The binder covered a surface of the phasin domain-containing protein from Microvirga aerophila formed by two helical stretches and the loop following the first, where a hydrophobic patch lay among mostly basic side chains. All structures and outcomes were computed, and every statement about binding rested on a prediction of the interface, with nothing measured.

Target: MSPITKAREAVRQAGEQYGRRAAEIGSSLSEATVPQDTNHAHIRVVLQHIDKQAEKLIGKGMAAELVQLWTAAATQAATERMHELFPLIKASKRSVN

Starting design, an 84-residue minibinder: NNLVLSKEAFRAIVDFIVKHMPPKEARKMMSRLFNFLLDLQDKIFEREEDEGDDDADEAYDEVWEQLEEAHEKFKKFLKKVKKQ

This is the structural model for those sequences.
Amino acid sequence: MSPITKAREAVRQAGEQYGRRAAEIGSSLSEATVPQDTNHAHIRVVLQHIDKQAEKLIGKGMAAELVQLWTAAATQAATERMHELFPLIKASKRSVN
Amino acid sequence: NNLVLSKEAFRAIVDFIVKHMPPKEARKMMSRLFNFLLDLQDKIFEREEDEGDDDADEAYDEVWEQLEEAHEKFKKFLKKVKKQ
């Protein structure tokens, strides 16, 4: 594996870890009683935060290609984590009747 | 203007909830606090987009720090309640 490929993988992993933690902070109440429209607000705030962090990385001089890689990894990890914390209702017993 | 809680007010509210409220009421109050902070974060983000205001950027960072601190303190609280 080339040094460039190793550096890109490190950036991807850093983004992944950041996005997962942001999702946990934005969803700190992992109770089943949280309304579903509240879940959409949590997703929006978490993704907004990731974008704000990406802007800071650009301002610090991080190469745009790496910021894009970081952001994609963070966004994917945050989305996946939020789905784990707030699973969608997909097989509801309400359709029985 | 943003209605960001001062650091002192925020910590007093969180400390009261986790130290002095019964666990059931503490969960309800922390839920309300967290929803308040999330709504505030969203409003500050909208203002920053419209105005490009340096004060809004600082307020945004402060509210996220409050979200993070509330998250950590509530996790510790739940851990203690679980042990009791």

The binder faced the target with helices 2 and 3. Each variant was compared with the working design, the best so far, which was initially the starting design.

## Variant 1

F34L, W64Y and E72K were predicted to destabilize the complex greatly. No reliable pose emerged, so the loss could not be apportioned. Binder F34 had rested on target S28 and L29, W64 had lain against A22, I25 and H49, and E72 had paired with R21, which a lysine would be expected to repel.

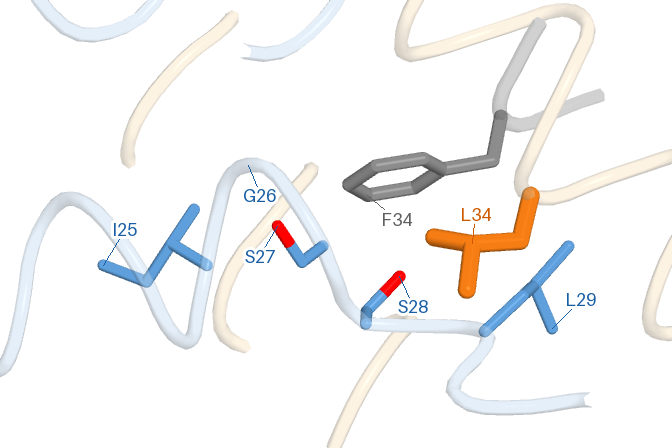
F34L overlaid on the earlier pose near target I25 to L29, with the old side chain gray, the new one orange and target residues blue. Here and below, any dashes link polar atoms that lie close in one sampled model; the text goes by what most predictions agree on, which may be fewer bonds.

## Variant 2

Large destabilization was predicted for M30V, H71L and E72D. The binder could not be placed with confidence. M30 had lacked a steady contact and E72D preserved the charge, so one suspect was the loss of H71, which had nestled against target E24, I25 and S28.

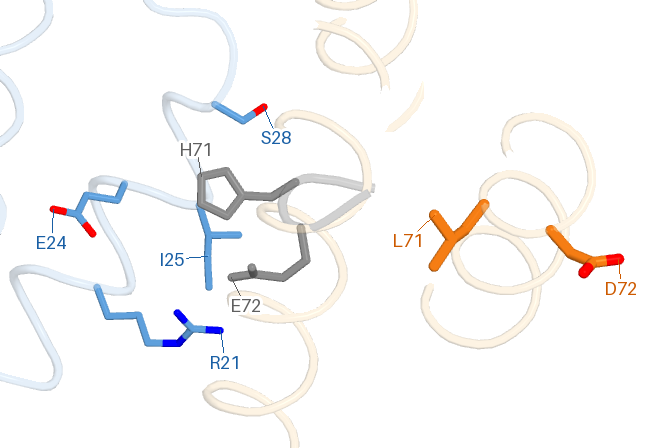
H71L and E72D overlaid on the earlier pose, with target R21, E24, I25 and S28.

## Variant 3

Together, L38F, Y60T, L67V and E68V were predicted to destabilize the complex severely. The pose was uncertain. The edits added bulk where L38 had met target H42 and V45, shortened the side chains facing K52 and I25, and removed the acid that had paired with R21.

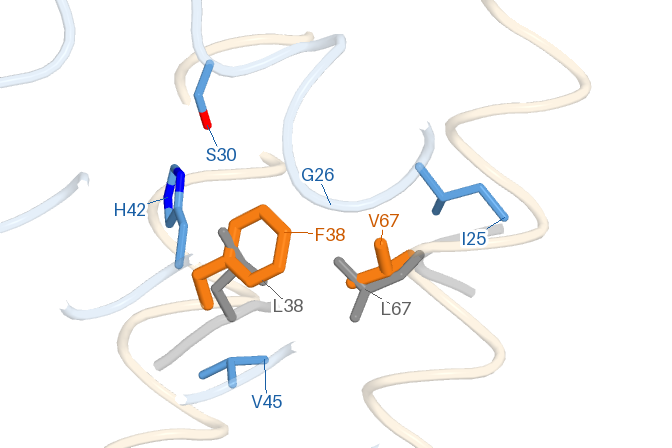
L38F and L67V near target I25, G26, H42 and V45.

## Variant 4

L38I and E72D were predicted to stabilize the complex and were carried forward. In helix 2, I38 kept the contacts with target H42 and V45 and also reached A41, suggesting that its branching suited this patch. In helix 3, D72 preserved the salt bridge to R21, against which binder E68 now also packed.

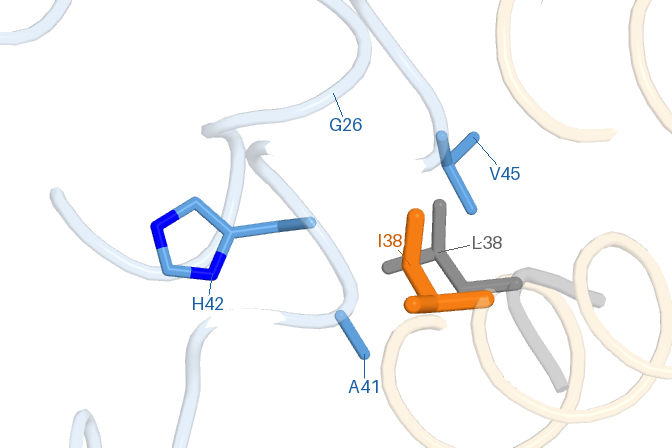
L38I with target G26, A41, H42 and V45.

## Variant 5

The prediction for D39N, Q41L and F74Y was a more stable complex, and all three entered the working design. Binder L41 offered target V45 a nonpolar partner in place of glutamine, plausibly a better match. N39 grazed A41, and the ring at 74 shifted from A32 to E31. Elsewhere, binder L67 settled against I25, while Y60 lost its hydrogen bond to the H49 backbone.

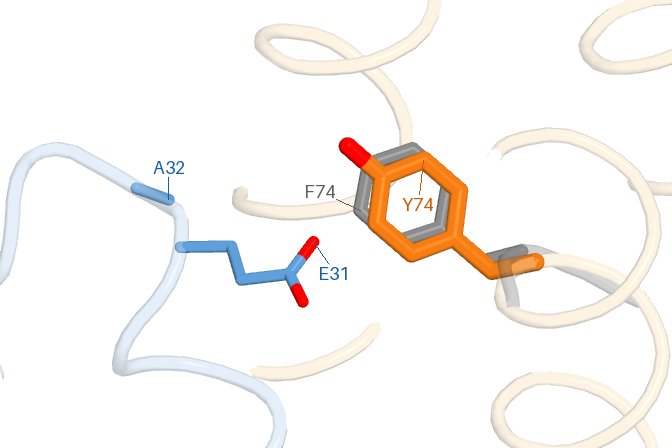
F74Y with target E31 and A32.

## Variant 6

R11S, R27I, S31K and F45S left predicted stability essentially unchanged and were not kept. Binder position 11 stayed clear of the target, and I27 lost the arginine's hydrogen bond to the E31 backbone. K31 leaned on A32, while S45 traded packing against Q48 and K52 for a hydrogen bond to Q48. Gains and losses may have cancelled.

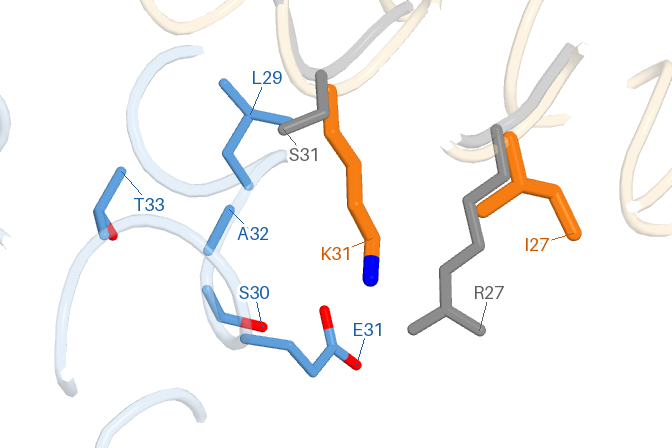
S31K and R27I beside target L29 to T33.

## Variant 7

S31K, F34H, E51K and F77Y were predicted to stabilize the complex and were adopted. Binder K31 formed a salt bridge with target E31, where serine had only brushed the loop. H34 stayed against L29 and added hydrogen bonds to the backbone of I25 and G26, which a phenyl ring cannot make. These polar contacts were the likeliest explanation, since positions 51 and 77 made no steady contact.

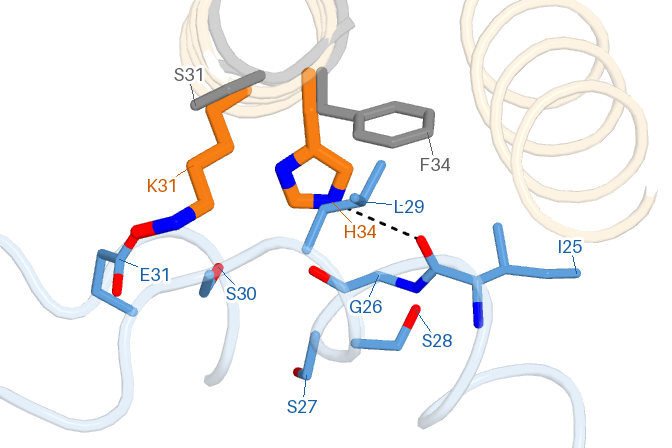
F34H and S31K beside target I25 to E31.

## Variant 8

With E49K and K76A, the complex was predicted to be stabilized, and both edits were retained. Neither position held a steady target contact before or after. Binder H34 gained packing against target G26, but the contacts did not otherwise explain the result.

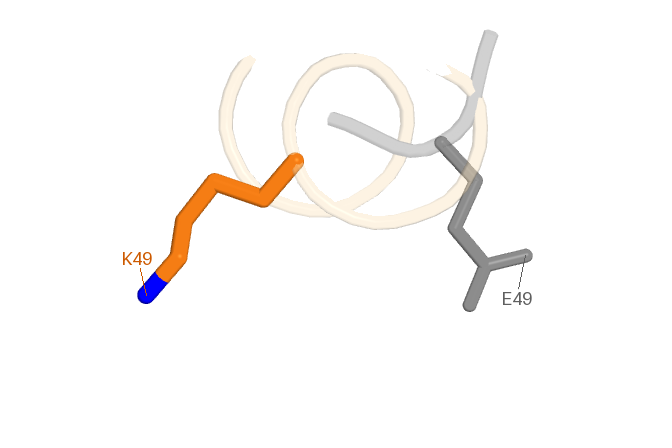
E49K, with the old binder overlaid on the new pose and no target residue close enough to draw.

## Variant 9

H34F, N35S, I38L and Y60W were predicted to destabilize the complex. F34 lost the histidine's hydrogen bonds to target H42 and the G26 backbone, L38 drew away from G26, A41 and V45, and S35 merely skimmed L29. Binder R27 also lost its salt bridge to E31. Broader contact by W60, spanning V45, Q48, H49 and K52, apparently did not compensate.

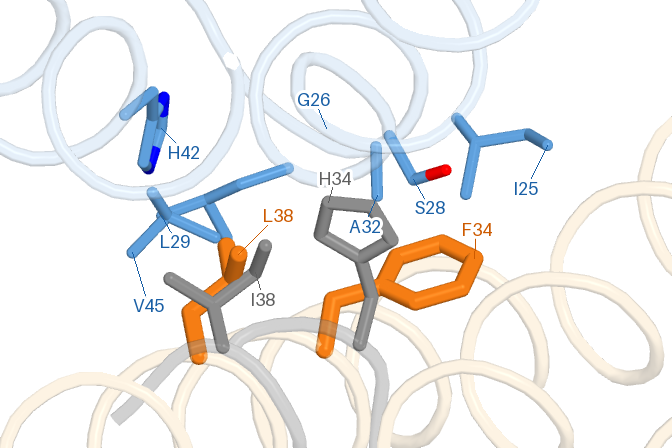
H34F and I38L near target G26, S28, L29, A32, H42 and V45.

## Variant 10

A sharp predicted destabilization followed E8K and L67A. Position 8, in helix 1, made no steady target contact. A67 scarcely reached target I25, which leucine had covered, and binder H34 lost its packing against G26. Loosening of this hydrophobic contact was the probable cause.

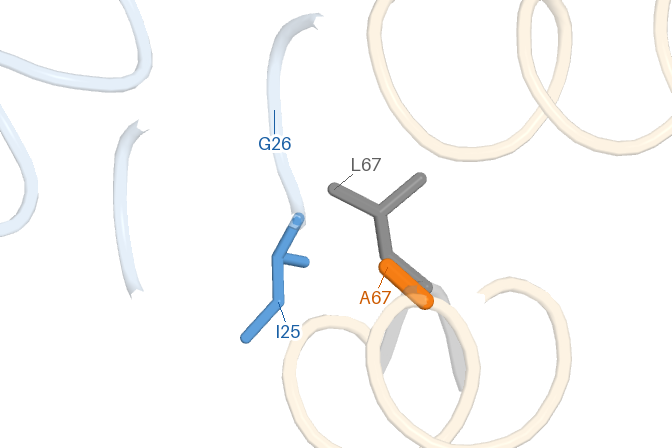
L67A with target I25 and G26.

## Variant 11

R27I and A56L were predicted to destabilize the complex. Binder R27 had by now been paired with target E31, and isoleucine abolished that salt bridge without making another contact. Position 56 stayed off the interface.

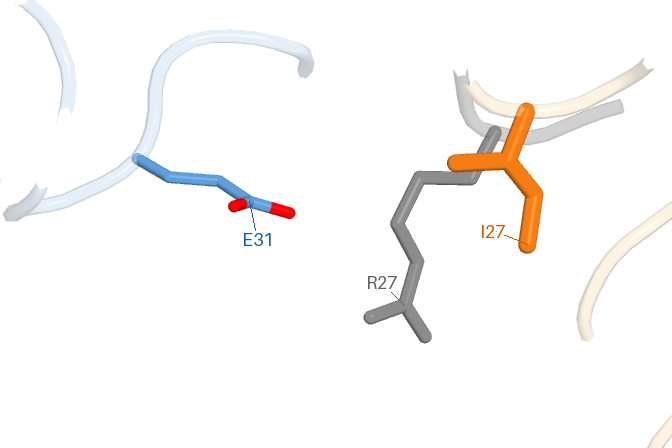
R27I with target E31.

## Variant 12

Combining R27I with K43E gave a predicted destabilization. The salt bridge to target E31 again vanished, and binder W64 lost its hydrogen bond to H49, while position 43 had no steady contact. The repeated result implicated R27I. Its apparent tolerance in variant 6 came with other edits, at a stage when the arginine reached only the backbone.

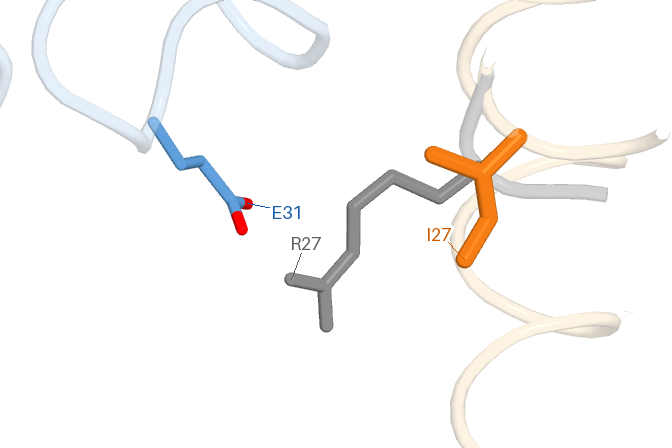
R27I beside target E31.

## Variant 13

F45L, E68R and Y74M were predicted to make the complex less stable. R68 brought a positive charge close to target R21, presumably turning attraction into repulsion. L45 met V45 and Q48 but no longer K52, and M74 gave up the contact that tyrosine had by then made with L29.

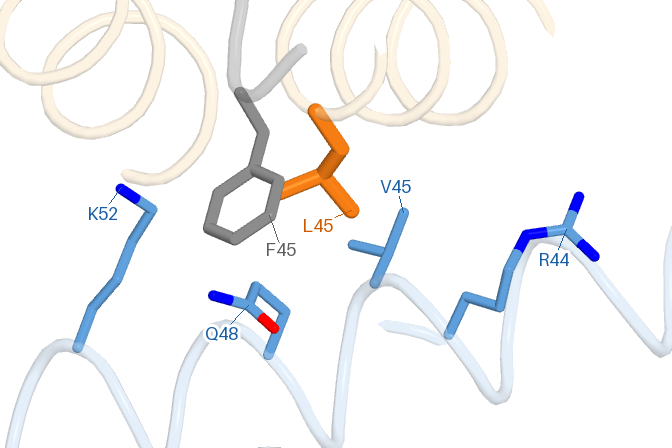
F45L with target R44, V45, Q48 and K52.

## Variant 14

Y60Q and W64Y were predicted to destabilize the complex strongly. No dependable pose was found. Y60 had lain along target K52, while W64 had spanned A22, I25, V45 and H49 and hydrogen-bonded to H49. Variant 1 also carried W64Y, suggesting that tyrosine could not replace the larger indole, although the edit was never tested alone.

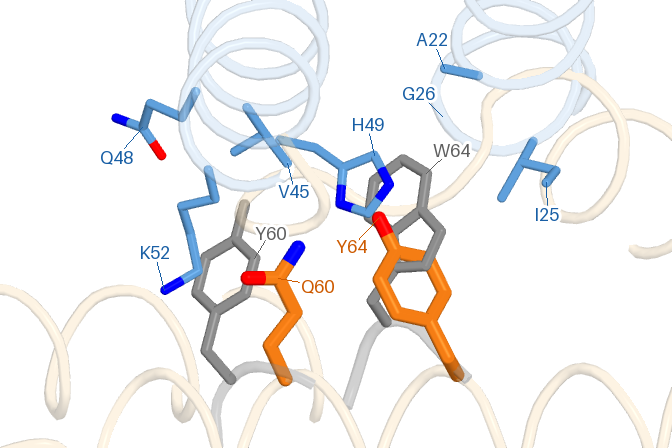
W64Y and Y60Q overlaid on the earlier pose, near target A22, I25, V45, H49 and K52.

## Variant 15

For R27H, M30L, L67F and Y74V, the prediction was a heavily destabilized complex. The binding geometry was unresolved. Every edit altered an existing contact: R27 with target E31, M30 and Y74 with L29, and L67 with I25, where phenylalanine may have been too bulky.

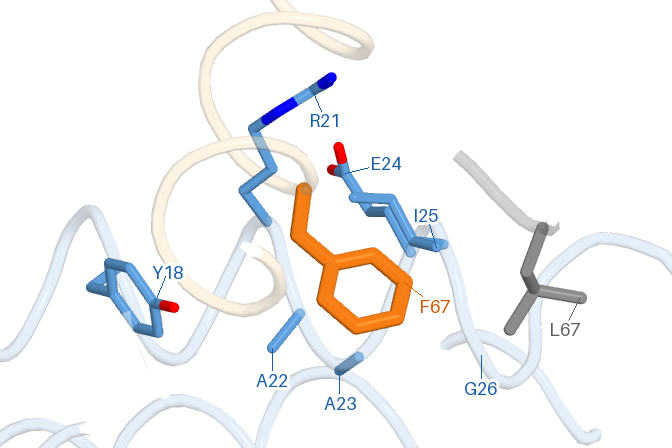
L67F overlaid on the earlier pose, with target Y18 and R21 to G26.

## Variant 16

F16Y, K28R and A70L were predicted to destabilize the complex. Only L70 engaged the target, at L29. Meanwhile binder R27 lost its salt bridge to E31 and F45 lost contact with K52, so the added bulk may have shifted the binder.

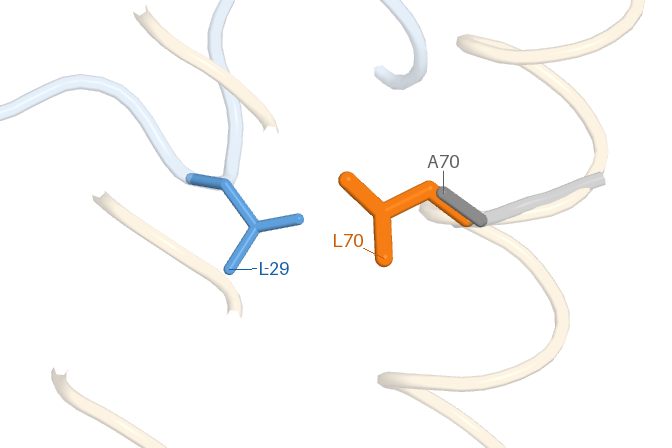
A70L with target L29.

## Variant 17

H34R, L41N, E48D and D57N produced a large predicted destabilization. R34 touched target L29 and bonded to the I25 backbone but lost G26 and H42, while N41 set a polar group against V45. Both acids gave up their salt bridges to K52: the shorter D48 made no steady contact, and neutral N57 kept only a hydrogen bond.

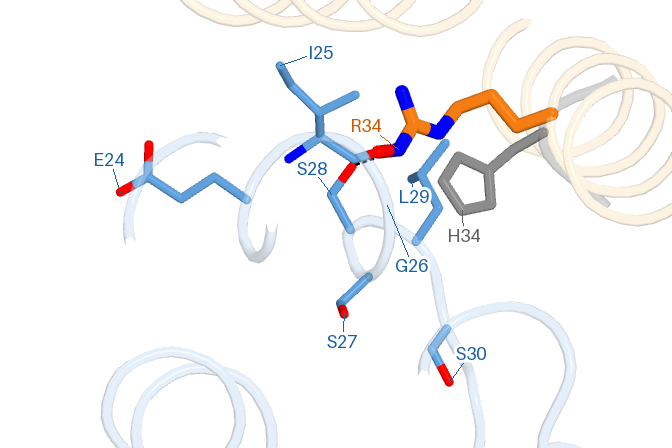
H34R beside target E24 to S30.

## Variant 18

D42Q and L67V were predicted to destabilize the complex markedly. Binder D42 had formed a salt bridge with target R44 and a hydrogen bond with Q48, and uncharged Q42 made neither. V67 still touched I25, though the smaller side chain may have fitted less well.

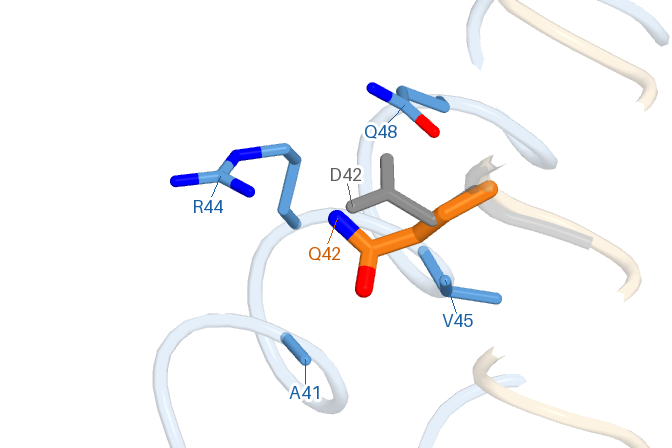
D42Q with target A41, R44, V45 and Q48.

## Variant 19

Substantial destabilization was predicted for I38V, F45M, L67E and E68Q. V38 no longer reached target G26, M45 lost K52, and Q68 stayed against R21 without a salt bridge. E67 placed a carboxylate against hydrophobic I25, probably an unfavorable pairing.

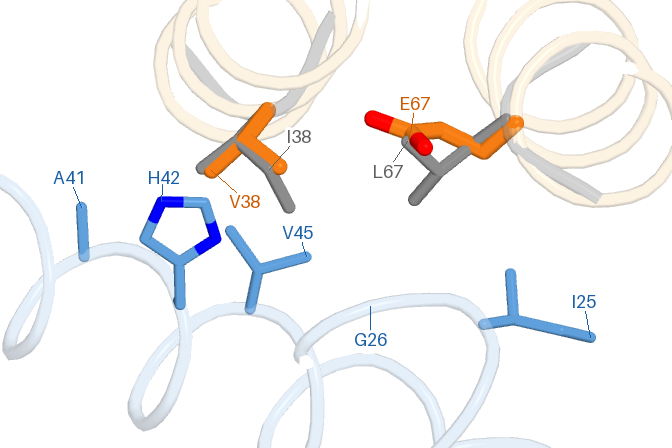
I38V and L67E with target I25, G26, A41, H42 and V45.

## The final design

Variant 8 was the best overall. It carried S31K, F34H, L38I, D39N, Q41L, E49K, E51K, E72D, F74Y, K76A and F77Y, and was predicted to form a far more stable complex than the starting design, with a confidently modelled interface.

Final sequence: NNLVLSKEAFRAIVDFIVKHMPPKEARKMMKRLHNFLINLLDKIFEREKDKGDDDADEAYDEVWEQLEEAHDKYKAYLKKVKKQ

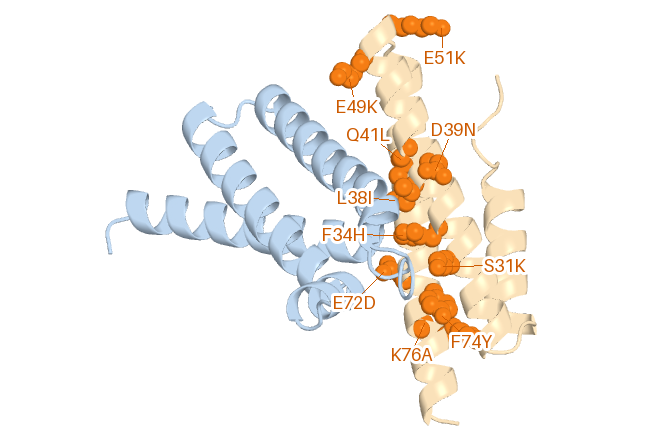
The final complex, with the target pale blue, the binder pale orange and side chains differing from the start as orange spheres.

Because edits came in groups, preferences at single positions remained inferences. The predictions favored a hydrophobic center, with binder W64 and L67 over target I25, I38 and L41 against V45, and M30 and Y74 on L29. Beside it, they favored histidines able to both pack and hydrogen-bond: binder H34 at target G26 and H42, and H71 at E24 and S28.

Around the rim, they favored complementary charges, with binder E68 and D72 facing target R21, D42 facing R44, E48 and D57 facing K52, D61 facing K56, and R27 facing E31. The aromatic rings of binder F45 and Y60 flanked K52. The predictions argued against replacing binder W64 or L67, removing the hydrogen-bonding ring at 34, neutralizing the rim salt bridges, or placing a positive charge next to target R21.